Q: The target is the ABM domain of human N-terminal EF-hand calcium-binding protein 2: QLVRQEMAVCPEQLSEFLDSLRQYLRGTTGVRNCFHITAVRLSDGFTFVIYEFWETEEAWKRHLQSPLCKAFRHVKVDTLSQPEALSRIL

The starting antibody Fv is: VH: QVQLVQSGAEVKKPGASVKVSCKASGYSSTPAYIHWVRQAPGQGLEWMGRISLYFGIPKYAPRLQDRVTMTRDTSTSTVYMELSSLRSEDTAVYYCARNLSRRGDYWGQGTTVTVSS VL: DVVMTQSPLSLPVTLGQPASISCKSSQSLLYSDGKTFLNWFQQRPGQSPRRLIYWVSNRASGVPDRFSGSGSGTDFTLKISRVEAEDVGVYYCMQVSFDEITFGQGTRLEIK

Folding the sequences together gives this model.
């Protein structure tokens, strides 16, 4: 299960977003059923893409309910200029 | 409908510490970041730092980083700012503010801290 | 550090007349996406500050249209087209950088 999250960050809140992204990546890297997670900062400097590689869709759905994911979701609400774009690929 | 309610006025002696609280209340709009700004009598605004309510990650103004500590309690939606080694020039009104960087122009009512011998 | 310098620091104005406040930054506030995160705050006597203007020229909710902001790069201006009694207070510009937030020194507006 590949999950792609694209996030346009309000530039004046970049510092807040990056601090939280770092914690999200660190915490998600430790999850057993996540094979890999990486983030790419696009050339505009304010758009970020997270690629998450999950063993199963069920593992990813459990992750969505985790305190870590919920915490990051609250940060996204406050720091993104528009709702994130999420896509899933087998 | 977000409100930020701060703890009451404090009088401290030089060398002591003070811990000011800021409780966020309101449905579904609990802020992710709380900032602290202080204002000495007759002076301008000085940003002290901010903390993530949900991750507990602080960032401090460089001038204050050696003396300021920010913490939070997610169960009560409360953040704390503690300033140590108080001096008379730390006498000020201390404000918390929601997401000062871009939106959420909700400020606490301010907490007066007086440092006197 | 980005230093924000306001002028004047004291601004006596006759009721009904225009007022103008300058804010200069030590570095360009223009981001690579063309945006500039320059804010103006008002602090009325005895009150917490409130945001008036964000992104150089956008009025915050509930701010009268007699307030306007302009500028680019390092030079920014807050204008009040007709000063009213409730406009008495101190006005601050504020910038947001990656490492910190900094305010100008403040401009005290008074009715003469």
């Amino acid at each position: 299960q590949l999950v792609r999250q694209e996030m346009a960050v309000c530039p004046e809140q970049l510092s807040e977003f990056l601090d939280s992204l770092r914690q999200y990546l660190r915490g998600t890297t430790g999850v057993r059923n996540c094979f890999h997670i990486t983030a790419v900062r696009l050339s505009d400097g304010f758009t970020f893409v997270i690629y998450e590689f999950w063993e199963t869709e069920e593992a990813w759905k459990r992750h969505l309910q985790s305190p870590l994911c919920k915490a990051f979701r609250h940060v996204k609400v406050d720091t993104l200029s528009q709702p994130e774009a999420l896509s899933r690929i087998l | 409908q977000v409100q930020l309610v701060q703890s009451g006025a404090e009088v401290k002696k030089p060398g002591a510490s003070v811990k000011v609280s800021c409780k966020a209340s309101g449905y579904s709009s609990t802020p992710a970041y709380i900032h602290w700004v202080r204002q000495a009598p007759g002076q301008g605004l000085e940003w002290m730092g901010r903390i993530s309510l949900y991750f507990g990650i602080p960032k401090y103004a460089p001038r204050l980083q050696d003396r300021v500590t920010m913490t939070r309690d997610t169960s009560t939606s409360t953040v704390y700012m503690e300033l140590s080694s108080l001096r008379s020039e730390d006498t000020a009104v201390y404000y918390c503010a929601r997401n000062l960087s871009r939106r959420g122009d909700y400020w606490g009512q301010g907490t007066t801290v007086t440092v006197s011998s | 550090d980005v230093v924000m310098t306001q002028s004047p620091l004291s601004l006596p104005v006759t009721l009904g007349q225009p007022a103008s406040i300058s804010c200069k930054s030590s570095q360009s506030l223009l981001y690579s996406d063309g945006k500039t995160f320059l804010n103006w705050f008002q602090q009325r006597p005895g009150q917490s500050p409130r945001r008036l203007i964000y992104w150089v020229s956008n009025r915050a909710s509930g701010v009268p249209d007699r307030f306007s902001g302009s500028g680019s790069g390092t030079d920014f201006t807050l204008k009040i087209s007709r000063v009213e009694a409730e406009d008495v207070g101190v006005y601050y510009c504020m910038q947001v950088s990656f490492d910190e937030i900094t305010f100008g020194q403040g401009t005290r507006l008074e009715i003469k």

A: All structures and changes in binding described here are predictions, not measurements.

Q: Numbering each chain sequentially, what does heavy-chain P31I + S101A do?

A: The starting design has no reliable pose, so neither P31 in CDR-H1 nor S101 in CDR-H3 has assignable contacts. The mutant fares just as poorly in silico and also lacks a dependable pose. The starting design remains the parent.

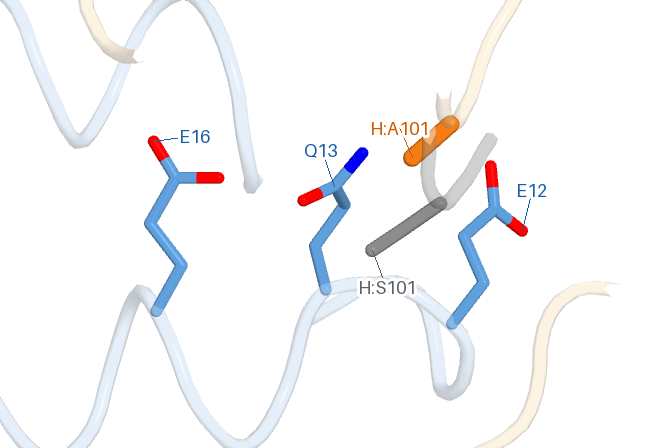
Heavy-chain S101A is shown near target E12, Q13 and E16, with the old side chain gray, the new one orange and target residues blue. These views use one predicted model apiece and draw its polar contacts as dashes; the text follows the consensus of the predictions, so the two can differ.

Q: What about light-chain V56A?

A: This CDR-L2 valine likewise has no assignable contacts. The mutant outperforms the parent in silico and replaces it. A pose emerges, but the alanine makes no consistent target contact, so the contacts leave the gain unexplained.

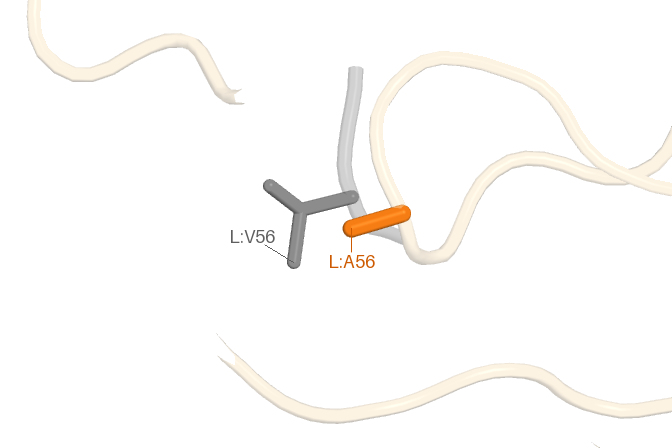
Light-chain V56A is shown with no target residue close enough to draw.

Q: And light-chain F37L?

A: The phenylalanine, in CDR-L1, rests against target P11 and E12. In silico, this mutant outperforms the parent and is carried forward. Leucine keeps those contacts, and heavy-chain I57 gains contact with target D19. A smaller hydrophobic side chain may let the antibody settle more comfortably.

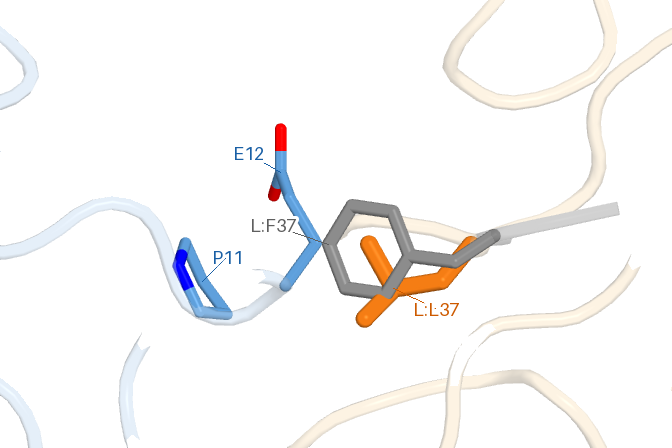
Light-chain F37L appears beside target P11 and E12.

Q: How does heavy-chain R102E fare?

A: This CDR-H3 arginine lies against target E12 and Q13 and hydrogen-bonds to the backbone of target D78. The mutant underperforms severely in silico. No reliable pose remains, plausibly because glutamate brings negative charge to an already acidic patch.

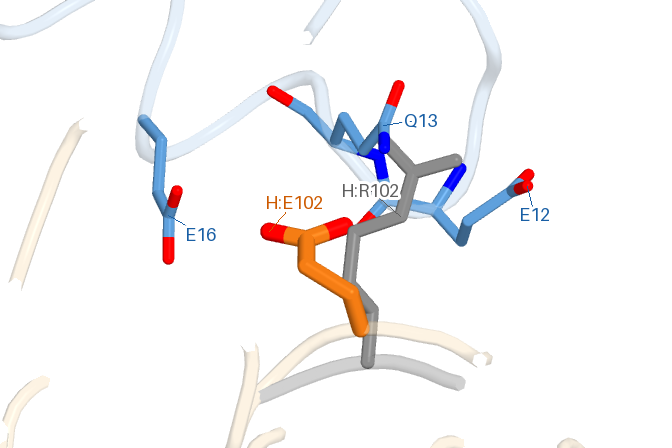
Heavy-chain R102E is shown near target E12, Q13 and E16, with the old binder overlaid on the new pose.

Q: What happens with light-chain V96T?

A: The CDR-L3 valine sits against target E12. The mutant underperforms in silico, so valine stays. Threonine only grazes that glutamate. Heavy-chain H35 and R50 gain contacts, but heavy-chain Y33 loses its hydrogen bond to the target E16 backbone, and heavy-chain I57 leaves target D19 and Q23. Added polarity may disturb how the antibody sits.

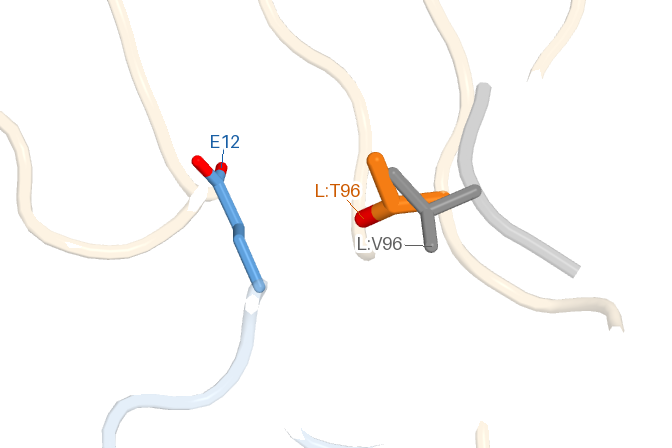
Light-chain V96T is shown near target E12, with the old binder overlaid on the new pose.

Q: And heavy-chain S52N + I57T?

A: Both lie in CDR-H2, where the serine has no consistent partner and the isoleucine touches target D19 and Q23. The pair outperforms the parent in silico and becomes the new parent. Asparagine hydrogen-bonds to target S20, threonine stays against target Q23, and heavy-chain K59 gains a salt bridge to target D19. Asparagine's longer reach may help, though this mutant cannot separate the substitutions.

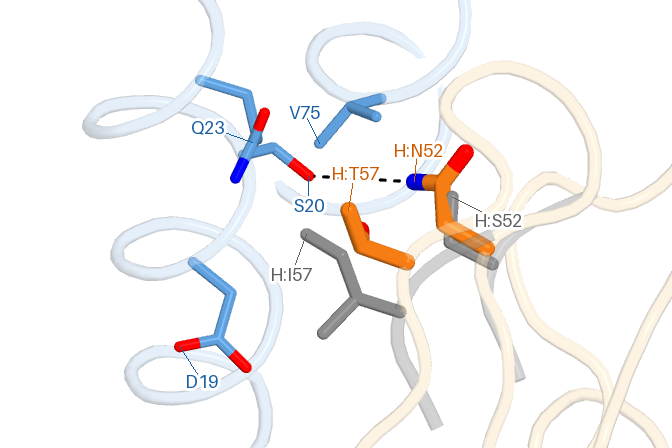
Heavy-chain S52N + I57T appears with target D19, S20, Q23 and V75.

Q: What does light-chain S32G + V96E do?

A: The CDR-L1 serine brushes target D44 and F46, and the valine now only grazes target E12. In silico the mutant underperforms by a wide margin. The pose shifts, with glycine skimming target R41 and glutamate skimming target E12, and heavy-chain R50 loses its salt bridge to target D19. Repulsion between the glutamates is plausible, but either substitution could contribute.

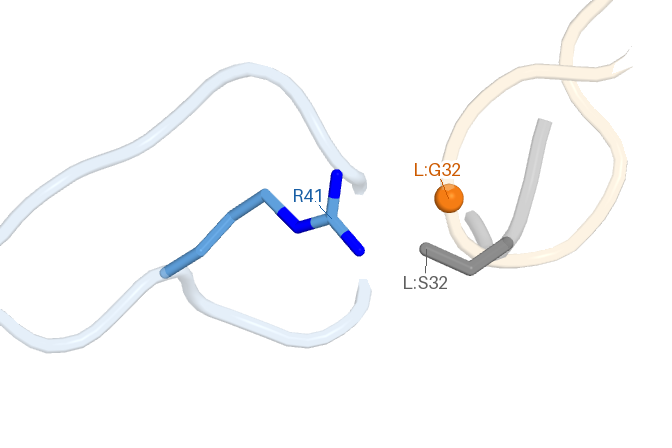
Light-chain S32G is shown near target R41, with the old binder overlaid on the new pose.

Q: And light-chain S32G alone?

A: Removing that serine, with its light touch on target D44 and F46, leaves the design about level in silico, and the parent stays. Glycine brushes target F46, while heavy-chain R102 trades hydrogen bonds for a salt bridge to target E12. This suggests the preceding loss comes from light-chain V96E, alone or in combination.

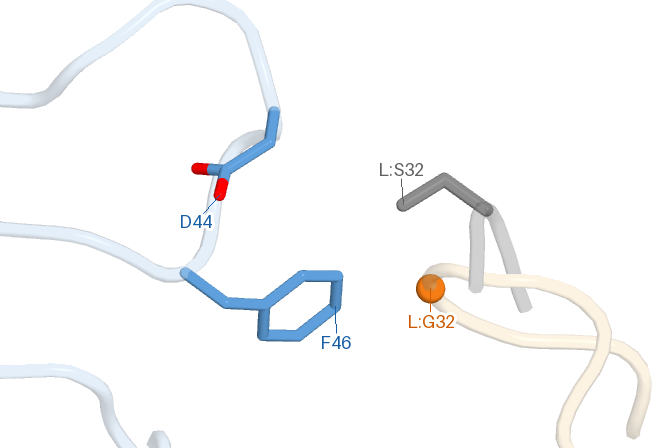
Light-chain S32G appears beside target D44 and F46.

Q: What about heavy-chain S101A by itself?

A: The serine hydrogen-bonds to target E16. The mutant roughly matches the parent in silico and is not kept. Alanine makes only glancing contact with target E12, Q13 and E16. The hydroxyl seems dispensable, perhaps because other heavy-chain residues also hold target E16.

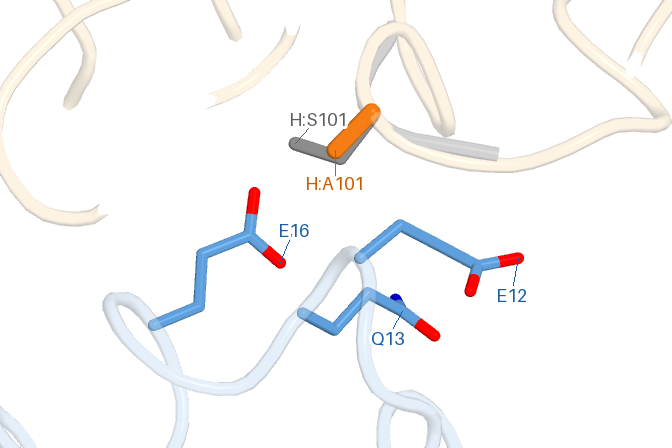
Heavy-chain S101A appears with target E12, Q13 and E16.

Q: How does the reversion, heavy-chain T57I, fare?

A: The threonine rests on target Q23. Little changes in silico, so threonine stays. Isoleucine touches the same glutamine, while heavy-chain K59 loses its bonds to target S15 and D19. Those bonds appear optional, and heavy-chain S52N probably accounts for the earlier gain.

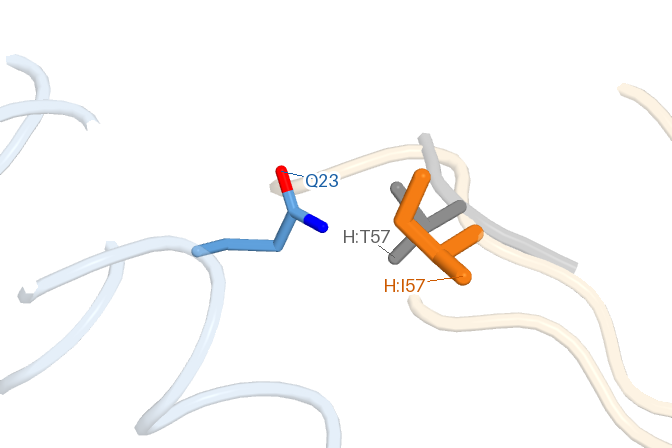
Heavy-chain T57I appears beside target Q23.

Q: And heavy-chain A32R + N52T?

A: The CDR-H1 alanine nestles against target V75 and D78, its backbone hydrogen-bonding to the latter, and the asparagine bonds to target S20. This mutant greatly underperforms in silico and cannot be placed reliably. Arginine may crowd the helix, or threonine may fall short of the target serine; their effects are not separated.

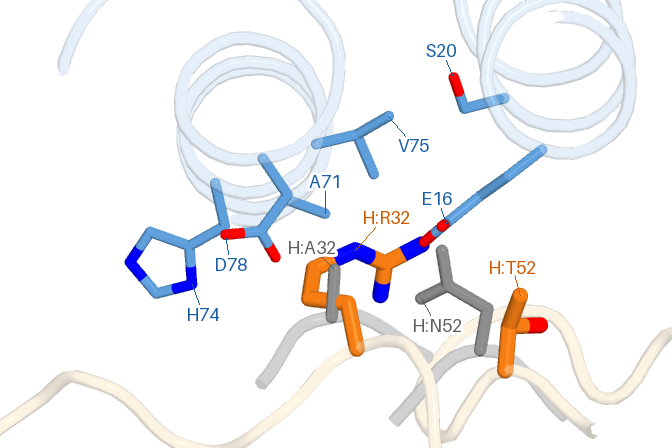
Heavy-chain A32R + N52T appears with target E16, S20, A71, H74, V75 and D78.

Q: What does heavy-chain Y33R do?

A: This CDR-H1 tyrosine lies against target E16 and hydrogen-bonds to that residue's backbone and to target S20. In silico, the mutant underperforms heavily. It has no dependable pose, which suggests that a flexible, charged side chain cannot replace the ring, even near acidic residues.

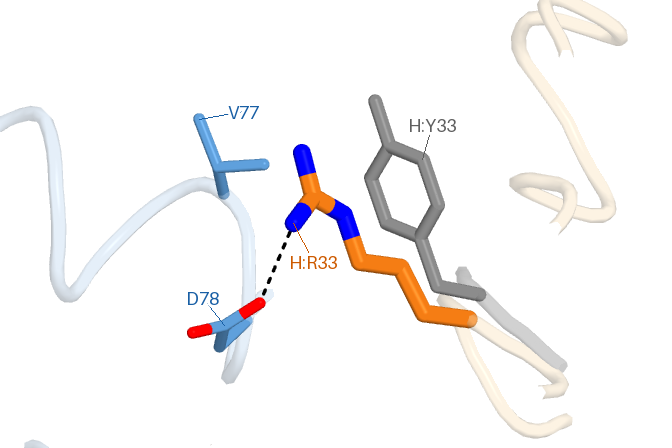
Heavy-chain Y33R is shown near target V77 and D78, with the old binder overlaid on the new pose.

Q: What about light-chain D33Y?

A: The CDR-L1 aspartate touches target F46. The mutant is about even in silico, and the parent stands. Tyrosine spreads over target R41, S43, D44 and G45, but heavy-chain F55 leaves target F72 and heavy-chain S101 loses its bond to target E16. Gains and losses may cancel.

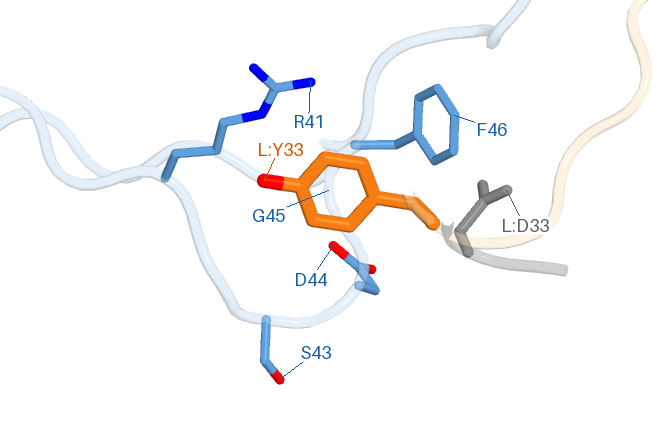
Light-chain D33Y is shown near target R41, S43, D44, G45 and F46, with the old binder overlaid on the new pose.

Q: And heavy-chain R102D?

A: In this parent, the arginine contacts target E12 and Q13, hydrogen-bonding to the glutamine and the target D78 backbone. The mutant underperforms in silico. Aspartate offers only a hydrogen bond from its backbone to target E12. As with glutamate, negative charge probably suits this patch poorly.

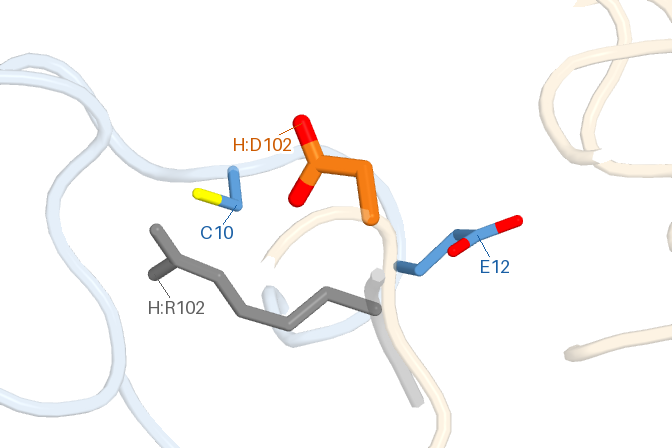
Heavy-chain R102D is shown near target C10 and E12, with the old binder overlaid on the new pose.

Q: How does heavy-chain Y33K fare?

A: It replaces the tyrosine that holds target E16 and S20. The mutant underperforms drastically in silico, with no reliable pose. Like arginine, lysine probably lacks the flat, rigid surface this position needs.

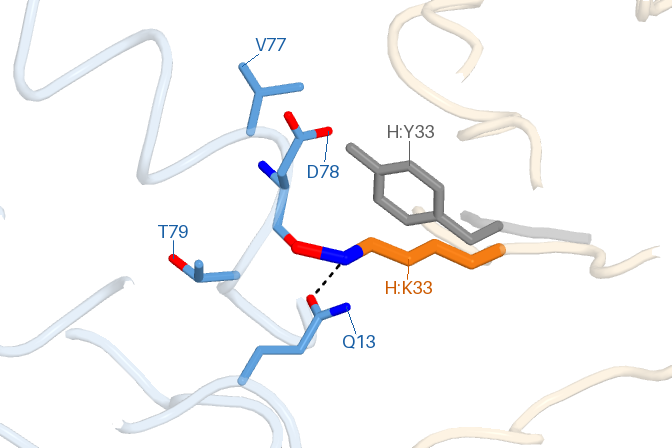
Heavy-chain Y33K is shown near target Q13, V77, D78 and T79, with the old binder overlaid on the new pose.

Q: What happens with heavy-chain A32K + light-chain D99T?

A: The alanine sits against target V75 and D78, while the CDR-L3 aspartate has no consistent partner. In silico the pair underperforms sharply. Lysine touches target H74 and D78 without the backbone hydrogen bond, and threonine meets target S15. Heavy-chain H35 loses its bond to target E16, and heavy-chain F55 leaves target L68. Crowding by lysine would fit the earlier arginine result, though neither is tested alone.

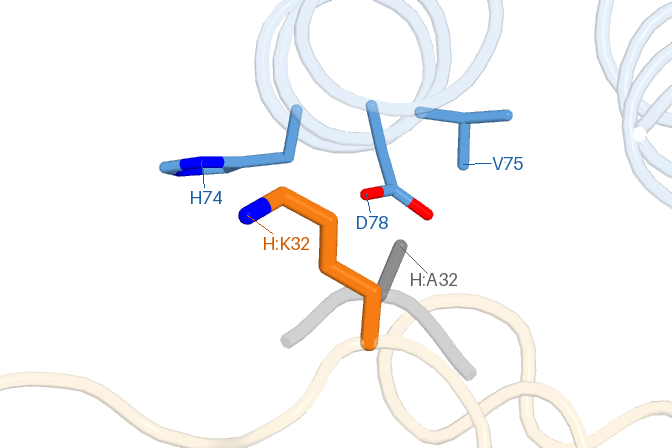
Heavy-chain A32K appears beside target H74, V75 and D78.

Q: And heavy-chain Y33F?

A: This removes the hydroxyl from the tyrosine bonded to target S20 and the target E16 backbone. The mutant performs about as well as the parent in silico and is not kept. Phenylalanine loses those bonds but lies against target E16 and V75, suggesting that the ring matters more than the hydroxyl.

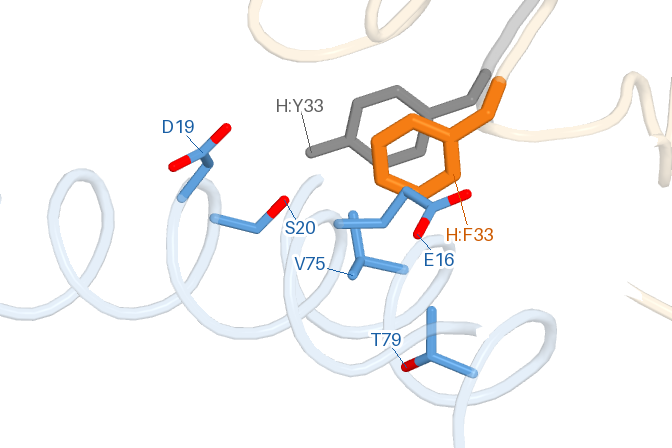
Heavy-chain Y33F appears with target E16, D19, S20, V75 and T79.

Q: Which design is best overall?

A: The one carrying light-chain F37L + V56A and heavy-chain S52N + I57T. It far outperforms the starting design in silico, with moderate confidence in its predicted interface. Its sequence is: VH: QVQLVQSGAEVKKPGASVKVSCKASGYSSTPAYIHWVRQAPGQGLEWMGRINLYFGTPKYAPRLQDRVTMTRDTSTSTVYMELSSLRSEDTAVYYCARNLSRRGDYWGQGTTVTVSS VL: DVVMTQSPLSLPVTLGQPASISCKSSQSLLYSDGKTLLNWFQQRPGQSPRRLIYWASNRASGVPDRFSGSGSGTDFTLKISRVEAEDVGVYYCMQVSFDEITFGQGTRLEIK

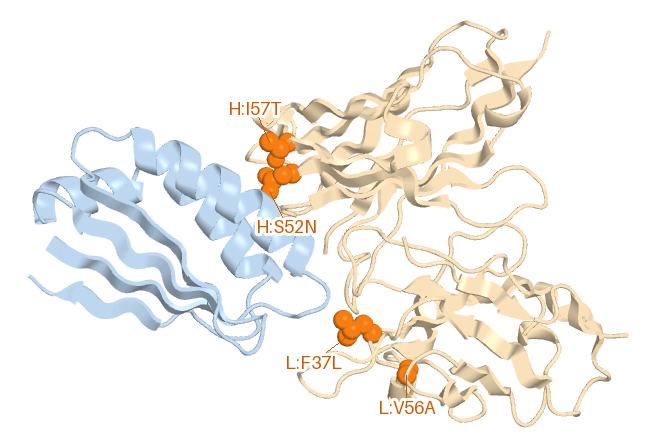
The whole final complex shows the target in pale blue, the binder in pale orange and side chains that differ from the start as orange spheres.

Q: What does this target want from a binder?

A: The predictions favor an interface led by the heavy chain, with an aromatic ring at heavy-chain position 33 against target E16 and arginine at heavy-chain 102 among target E12, Q13 and D78. They probably also favor asparagine at heavy-chain 52, reaching target S20, and a small residue at heavy-chain 32. Heavy-chain R50 pairs with target D19, and heavy-chain F55 covers target L68, A71, F72 and V75, though neither antibody residue is varied.

On the light chain, the predictions prefer leucine to phenylalanine at 37, alanine to valine at 56, and valine to polar replacements at 96. They argue against acids at heavy-chain 102 and against long basic side chains at heavy-chain 33 and probably 32. Although the site is acidic, positive charge appears useful only where the side chain also fits.